# Side chains at an antibody interface with a bacterial DUF433 domain-containing protein

Target, a DUF433 domain-containing protein: MVQPNLIIRDHEILGGTPVFAGTRVPVQTLFDYLEGGYSLQEFLDDFPTVHRDQAVGVLEQLKQMLLTQPV

Starting antibody Fv: VH: QVQLVQSGAEVKKPGSSVKVSCKASGGSFAARVLSWVRQAPGQGLEYLGEVIPKPQSTNYNKKFKGRVTITADKSTSTAYMELSSLRSEDTAVYYCARLDNDDGPNEYAEQYWGQGTMVTVSS VL: DVVMTQSPLSLPVTLGQPASISCRSSQSLRLSPDDTELNWFQQRPGQSPRRLIYKVSNRDSGVPDRFSGSGSGTDFTLKISRVEAEDVGVYYCMQDLSLPATFGQGTKLEIK

In silico complex, binder last:
Amino acid sequence: MVQPNLIIRDHEILGGTPVFAGTRVPVQTLFDYLEGGYSLQEFLDDFPTVHRDQAVGVLEQLKQMLLTQPV
Amino acid sequence: QVQLVQSGAEVKKPGSSVKVSCKASGGSFAARVLSWVRQAPGQGLEYLGEVIPKPQSTNYNKKFKGRVTITADKSTSTAYMELSSLRSEDTAVYYCARLDNDDGPNEYAEQYWGQGTMVTVSS
Amino acid sequence: DVVMTQSPLSLPVTLGQPASISCRSSQSLRLSPDDTELNWFQQRPGQSPRRLIYKVSNRDSGVPDRFSGSGSGTDFTLKISRVEAEDVGVYYCMQDLSLPATFGQGTKLEIK
């Protein structure tokens, strides 16, 4: 059920900056919101072309990376 | 309705810095992209960078190699563009513009531009 | 950087006649099948730029229907079906798919 196309790194889009698939919204913007004290819902309200499943999917990928990496 | 009002014209010497303000009124300020674009006399348009005030997210045209700093103050609904190490080729009109990207059904209905700020760099 | 090339750079036109401006990008501007990030701007003498067309063919609010855009991939066209005196100015294409956003050189439209 998990969709594989959550993030696109395309050199023709924002110089290869990772973006949410189907948008020009950098993945970094989600982290800027969270680090700035704003909620996931506030990010989604401000960037309606990004679906919740995409944003949560990015967070799940980071979670898996951190939880499965050797210390 | 969004209105963008910029600070007045400036005359600067080479090697100095300039800081142009852009005050927004009406509409949303915090979550919208605010861009800076310049136009040298008799020339076309050139993108400098942008800010999303709420998260303080910035992107810059790498051509300027860190000479541009863009900031925003949500409490005053004002954005600033600072250009350092000025050269004569930096003489231009500097515009702030609200460019709506990735919005819902009316994503482009509210594009607005400031009146422009002439910056002259001369020795 | 994506290079945007406009043609012609100078466009004298008789009132009431059509005008056509070409823009070519150095890479595809397609984000998705239905989303191509090519815009057209107008700058009247002494004024700030104003967007006319977004995503190739969509007119911005308040833009007369004599303006139309078309094209795909890397080749785009702005057309004015009947030029009016108020259309005098410089026209720019712009891409905002790739960072930095880049503009064409401009096409100066004049009434001859």

Antibody residues are labelled HC (heavy chain) or LC (light chain), and unlabelled residues belong to the target. Numbering is sequential along each chain and follows no antibody scheme. All structures and binding outcomes described here were predicted by computer, and none was measured.

The site had two parts. The heavy chain met a mostly helical, acidic and aromatic surface formed by target D32, Y33, Y38, D46 and F47. The light chain met two loop segments, target E12 to L14 and G22 to R24. Both chains touched the positively charged R24.

Each candidate was made from the working design, meaning the best so far, and compared with it. The starting Fv held that role first.

## 1. HC P55->K / LC E37->Q

The candidate carrying HC P55->K / LC E37->Q scored below the working design and was set aside. HC P55 had rested against target D32 and Y33, while LC E37 had formed a salt bridge with R24. The new complex could not be modelled reliably. Losing the rigid proline or the glutamate's charge may have mattered, but the two effects could not be separated.

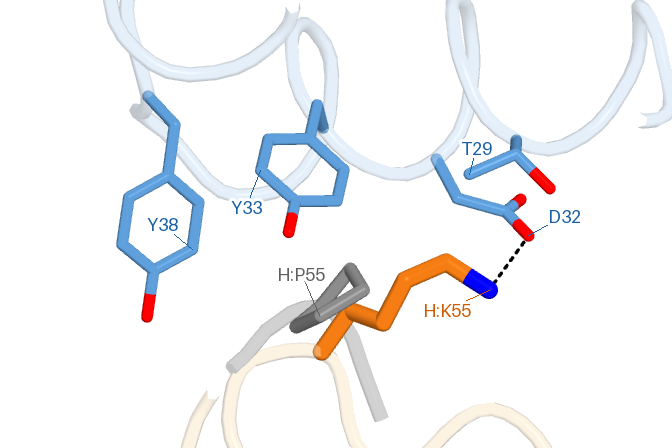
HC P55->K is shown with the old side chain in gray, the new one in orange, and target T29, D32, Y33 and Y38 in blue. The close-ups each come from a single predicted structure, whose polar contacts are dashed; only those that persist from model to model count as bonds in the text.

## 2. HC K54->I / HC S57->Y

HC K54->I / HC S57->Y gave a poorer predicted binder and was dropped. HC K54 had lain against target Y33 and Y38, with a backbone hydrogen bond to Y38 and a salt bridge to D46. HC S57 had hydrogen-bonded to D32. No dependable structure emerged, so the missing charge and the bulk of tyrosine both remained possible causes.

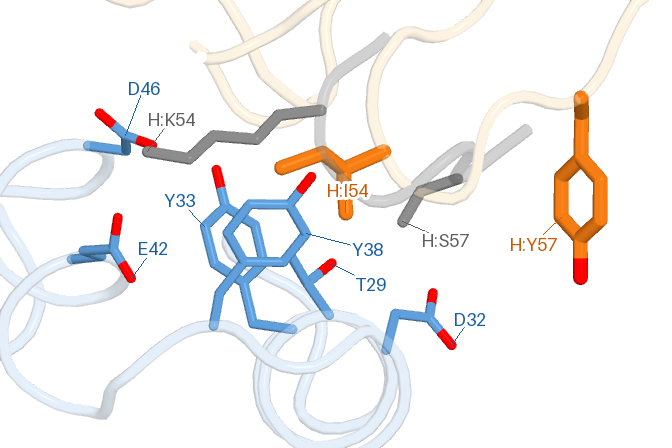
HC K54->I / HC S57->Y appears with target D32, Y33, Y38 and D46.

## 3. HC A31->V

With HC A31->V, the candidate scored about level with the working design, which stayed in place. Valine sat against target D46 as alanine had, while the salt bridge from LC E37 to R24 disappeared. Extra hydrocarbon apparently offered little to a charged carboxylate.

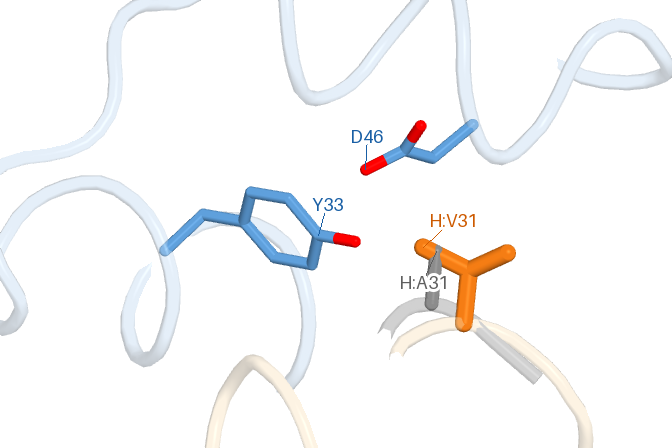
HC A31->V is drawn beside target Y33 and D46.

## 4. HC K54->I

On its own, HC K54->I scored below the working design and was rejected. Lysine suited this spot in two ways: its long hydrocarbon stem lay along target Y33 and Y38, and its charged tip paired with D46. The isoleucine variant had no trustworthy placement on the target, but a short, branched, neutral side chain probably could not do both jobs.

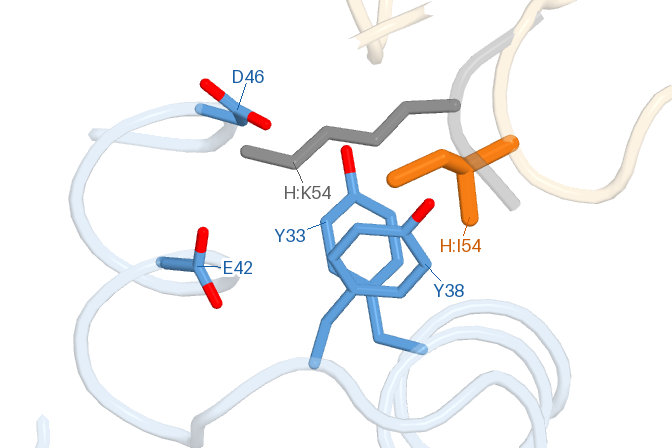
HC K54->I is shown with target Y33, Y38, E42 and D46.

## 5. LC V56->A

LC V56->A left predicted binding essentially unchanged and was not adopted. Neither side chain made a lasting contact with the target from this CDR-L2 position, which probably explained the indifference to size.

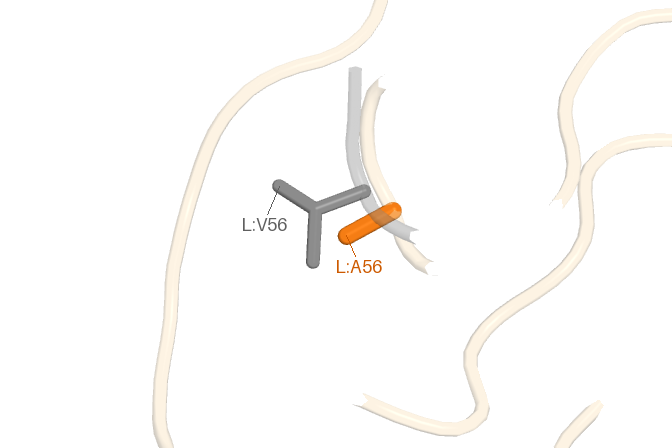
LC V56->A is shown with no target residue near enough to draw.

## 6. LC S98->W

The LC S98->W candidate roughly tied with the working design, so serine stayed. Serine had only grazed the target loop from H11 to G15, whereas tryptophan settled against E12 and I13. Elsewhere, LC D96 gained packing against R24, and LC E37 lost its salt bridge to it. Covering this loop with a large ring brought no evident net benefit.

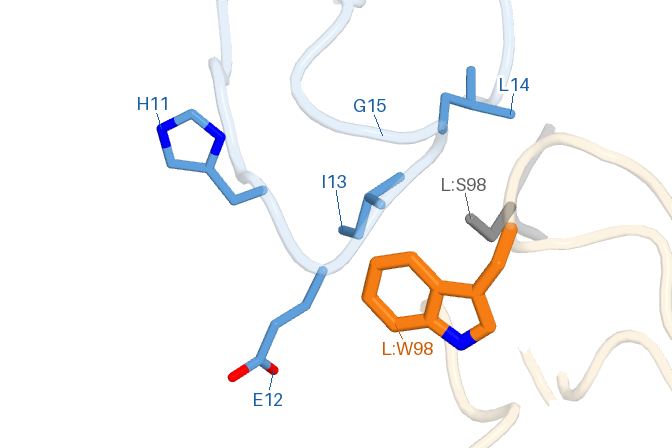
LC S98->W appears alongside target H11 to G15.

## 7. HC D103->E

HC D103->E scored about the same as the working design and was not kept. Aspartate had brushed target D46, P48 and T49. Glutamate, longer by a methylene group, lay against R24 and T49 and hydrogen-bonded to the R24 backbone. However, LC E37 and LC D96 both lost their salt bridges to R24, so gains and losses may have cancelled.

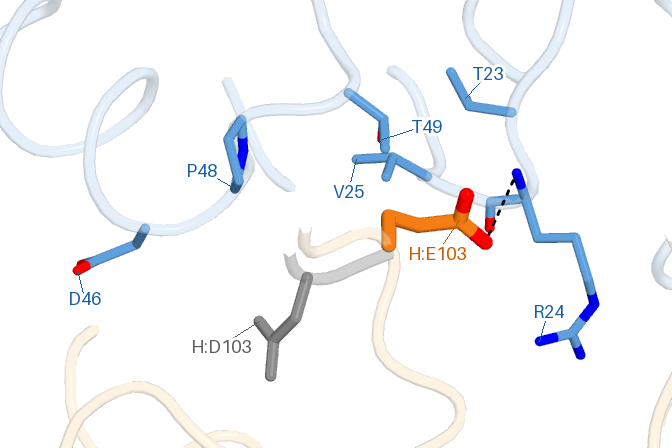
HC D103->E is drawn with target R24, D46, P48 and T49.

## 8. LC S32->N / LC S98->N

LC S32->N / LC S98->N scored far above the working design and replaced it. LC S32 had made no lasting contact, but LC N32 hydrogen-bonded to the backbone of target G22. Where LC S98 had skimmed the neighbouring loop, LC N98 hydrogen-bonded to the backbone of H11, E12, L14 and G15 and rested against E12.

Asparagine reaches farther than serine, and its amide both donates and accepts hydrogen bonds. That probably suited exposed loop backbone better than the bulk of tryptophan had at LC position 98. Neither asparagine was introduced alone, so the credit belonged to the pair.

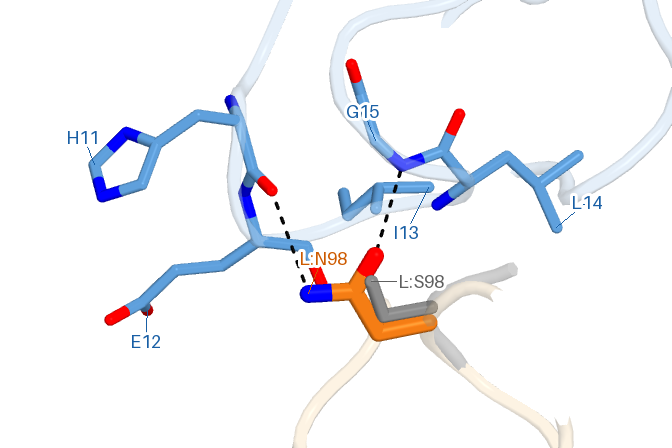
LC S98->N is shown beside target H11 to G15.

## 9. LC L31->S / LC D96->Q

LC L31->S / LC D96->Q produced a far poorer predicted binder and was discarded. LC L31 had bridged the two target loops, touching I13, G22, T23 and R24. LC D96 had held R24 through a backbone hydrogen bond and a salt bridge. The new arrangement was too uncertain to read, but lost hydrophobic bulk, lost charge or both could have been responsible.

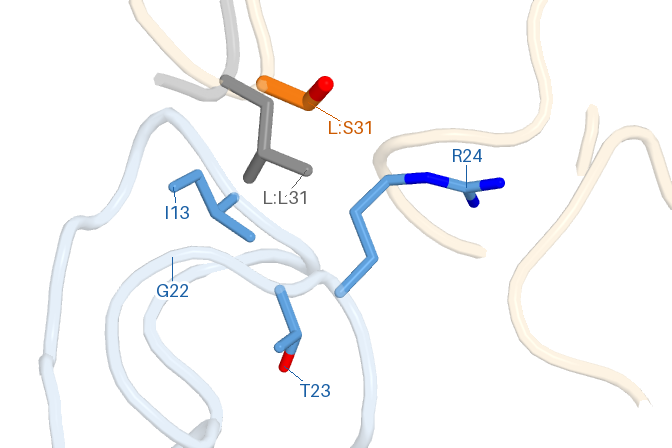
LC L31->S appears with target I13, G22, T23 and R24.

## 10. HC A31->N

HC A31->N gave a better predicted binder and joined the two LC asparagines in the working design. Alanine had simply rested against target D46, and asparagine kept that contact while adding a hydrogen bond. HC K54 lost a salt bridge to E42 that the previous working design had shown. Since valine had made no difference here, the gain probably came from the hydrogen-bond donor more than from size.

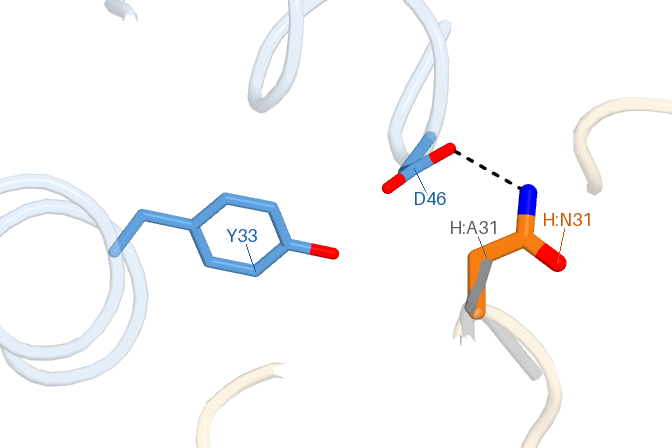
HC A31->N is drawn with target Y33 and D46.

## 11. LC E37->W / LC L99->M

The pair LC E37->W / LC L99->M scored below the working design and was not retained. Tryptophan lay against target R24 as glutamate had. Methionine only grazed L14 and G15, where leucine had nestled against L14.

Neighbours shifted too. LC Q27 lost its hydrogen bond to the E12 backbone, LC L31 lost its packing against R24, LC N32 gained packing against G22, and LC N98 exchanged the backbone of H11 for that of L14 as a partner. Looser hydrophobic contact was a plausible cause, though neither substitution was isolated.

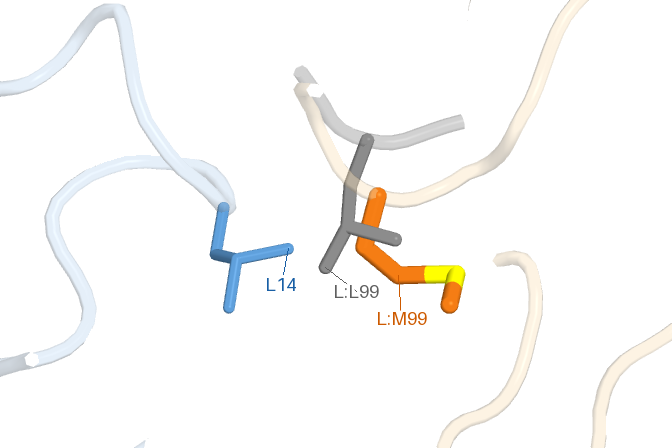
LC L99->M is shown next to target L14.

## 12. HC Q56->N

HC Q56->N made no clear difference to predicted binding, and the working design stood. Neither amide engaged the target consistently. The salt bridge from HC K54 to target E42 returned without benefit, which suggested that it counted for little.

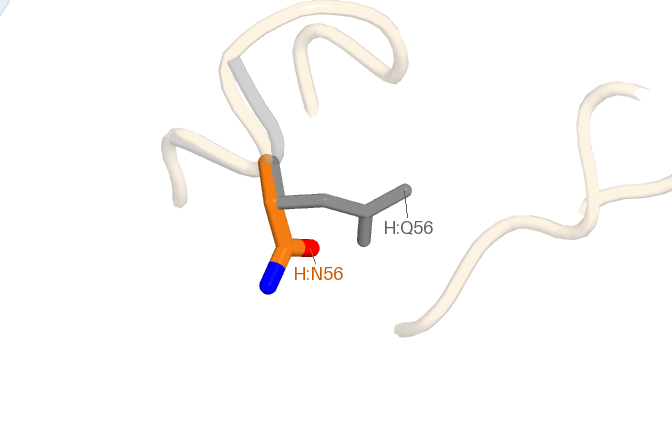
HC Q56->N appears with no target residue within drawing distance.

## 13. HC S57->L / LC L99->F

With HC S57->L / LC L99->F, the candidate scored far below the working design and was dropped. HC S57 had hydrogen-bonded to target D32, which a leucine side chain cannot do. LC L99 had fitted against L14, where a rigid ring might have been awkward. No reliable complex was obtained to support either explanation.

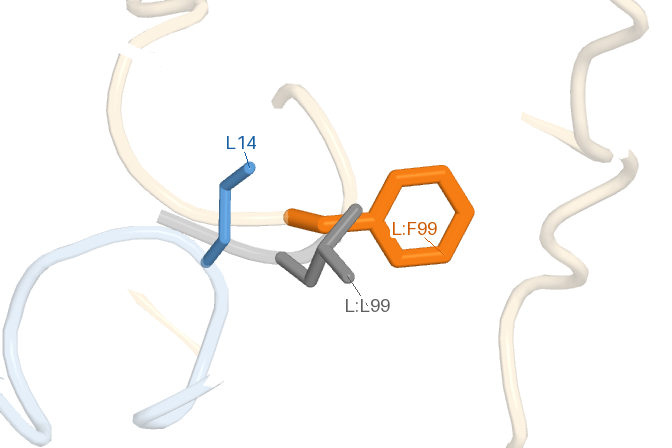
LC L99->F is shown with target L14, the variant overlaid on the earlier design's pose.

## 14. HC P105->M

HC P105->M was a poorer predicted binder, so proline was kept. Its ring had sat against target D46, while methionine found no stable partner. Proline also restricts the backbone, so the substitution may have loosened CDR-H3 as well as removing a contact.

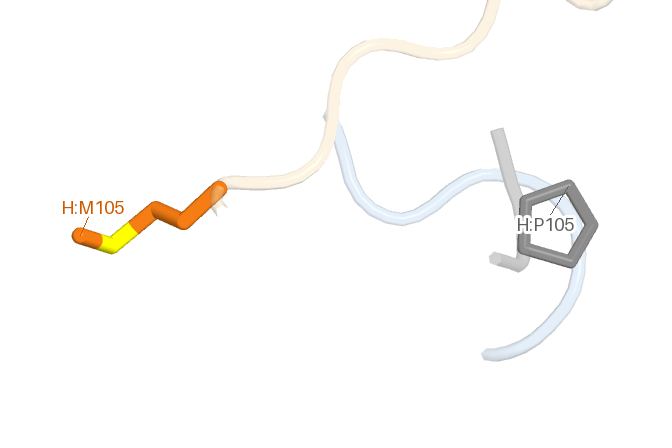
HC P105->M is shown with the old binder overlaid on the new pose and no target residue close enough to draw.

## 15. HC N31->D

The HC N31->D candidate scored below the working design and was rejected. Asparagine had hydrogen-bonded to target D46. Aspartate has nearly the same shape, but it lacked the donor and placed a negative charge close to another. That probably outweighed the salt bridge that LC D96 regained with R24.

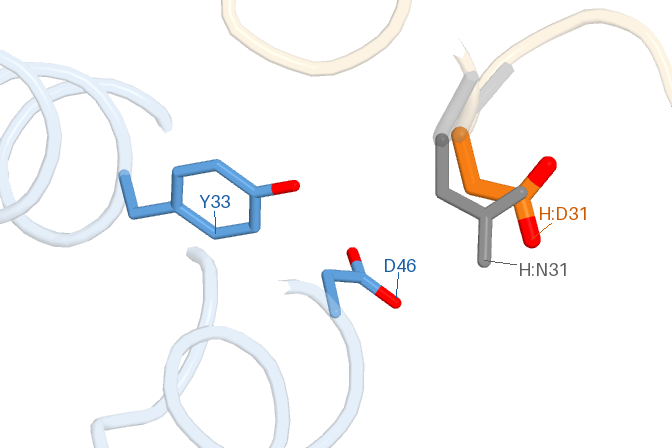
HC N31->D appears beside target Y33 and D46.

## 16. LC L97->N

LC L97->N yielded a much poorer predicted binder and was not carried forward. The backbone-to-backbone hydrogen bond with target L14 survived, but leucine's packing against I13 and R24 vanished. LC Q27 also let go of E12, and LC L31 of G22. The hydrophobic side chain thus seemed to seat the surrounding light-chain loops in a way that a polar one of similar size could not.

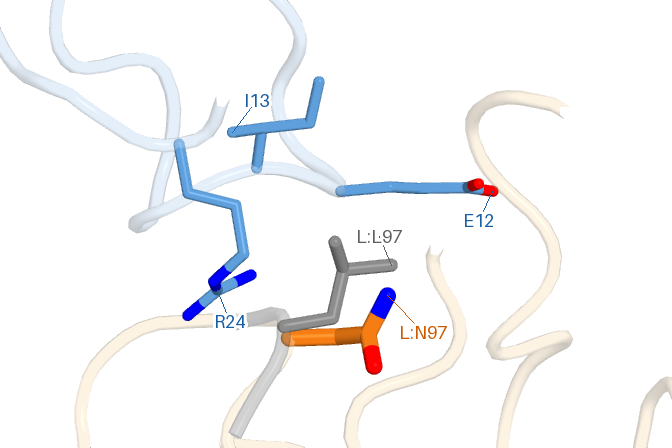
LC L97->N is drawn with target E12, I13 and R24.

## 17. HC I52->V / LC L31->G

HC I52->V / LC L31->G scored far below the working design and was discarded. Valine preserved the contact with target F47, but glycine gave up all of leucine's packing against I13, G22, T23 and R24. LC N32 lost its hydrogen bond to the G22 backbone, and LC N98 lost those to H11 and G15.

New packing of HC S57 against D32 and LC P33 against G22 did not compensate, nor did a salt bridge from LC D96 to R24. The contacts pointed toward the missing leucine, although that substitution was never tested alone.

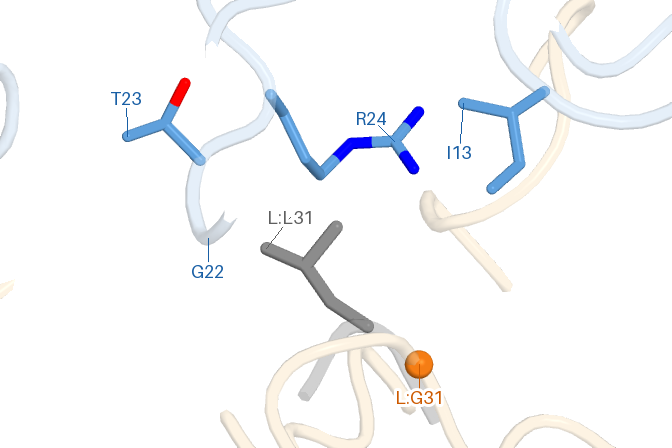
LC L31->G is shown with target I13, G22, T23 and R24.

## 18. HC N31->I

HC N31->I gave a poorer predicted binder, and asparagine remained. Isoleucine kept neither the hydrogen bond nor the packing with target D46. HC D103 also slipped from T49, and HC P105 from D46. Salt bridges to R24 appeared from HC D100, LC E37 and LC D96, but they apparently could not make up for these losses.

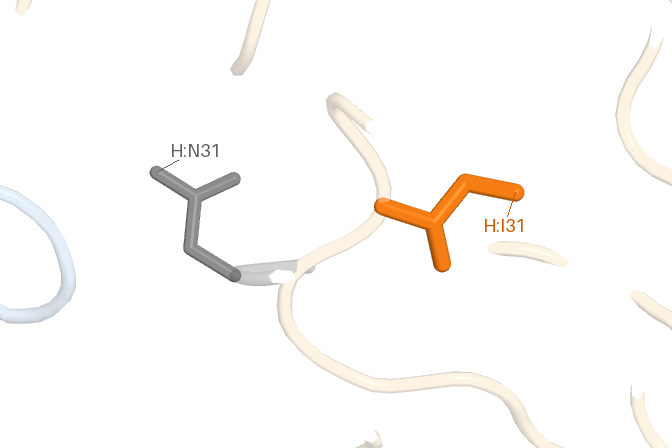
HC N31->I is shown with the old binder overlaid on the new pose and no target residue near enough to include.

## The final design and what the target wants

The best design overall was candidate 10, carrying HC A31->N / LC S32->N / LC S98->N. It scored far above the start, and its interface was predicted with moderate confidence.

Final sequence: VH: QVQLVQSGAEVKKPGSSVKVSCKASGGSFANRVLSWVRQAPGQGLEYLGEVIPKPQSTNYNKKFKGRVTITADKSTSTAYMELSSLRSEDTAVYYCARLDNDDGPNEYAEQYWGQGTMVTVSS VL: DVVMTQSPLSLPVTLGQPASISCRSSQSLRLNPDDTELNWFQQRPGQSPRRLIYKVSNRDSGVPDRFSGSGSGTDFTLKISRVEAEDVGVYYCMQDLNLPATFGQGTKLEIK

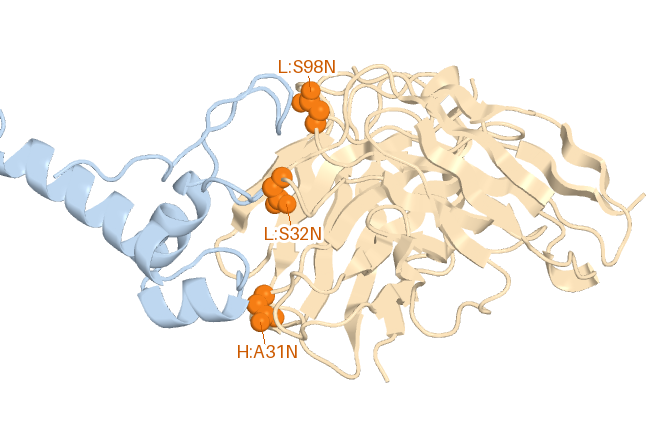
The whole final complex is shown with the target in pale blue, the binder in pale orange, and the side chains that differ from the start as orange spheres.

At the target's loops, the predictions favored amides that could reach exposed backbone, supplied jointly by LC N32 and LC N98, with leucines packed around them. LC L97 against I13 and R24 had the clearest support. The evidence for LC L31 between the loops and LC L99 against L14 came only from paired substitutions.

On the acidic, aromatic surface, they favored a neutral hydrogen-bond donor at HC position 31, a long positive side chain at HC position 54 and proline at HC position 105, all contacting target D46. Keeping HC P55 and HC S57 beside D32 also looked preferable, again on paired evidence.

The predictions disfavored a negative charge or a bulky hydrophobic side chain facing D46, and small or polar replacements for the light-chain leucines. Extra salt bridges to R24 or E42 were no dependable route to better predicted binding, and they did not rescue candidates that had lost close packing or well-matched hydrogen bonds.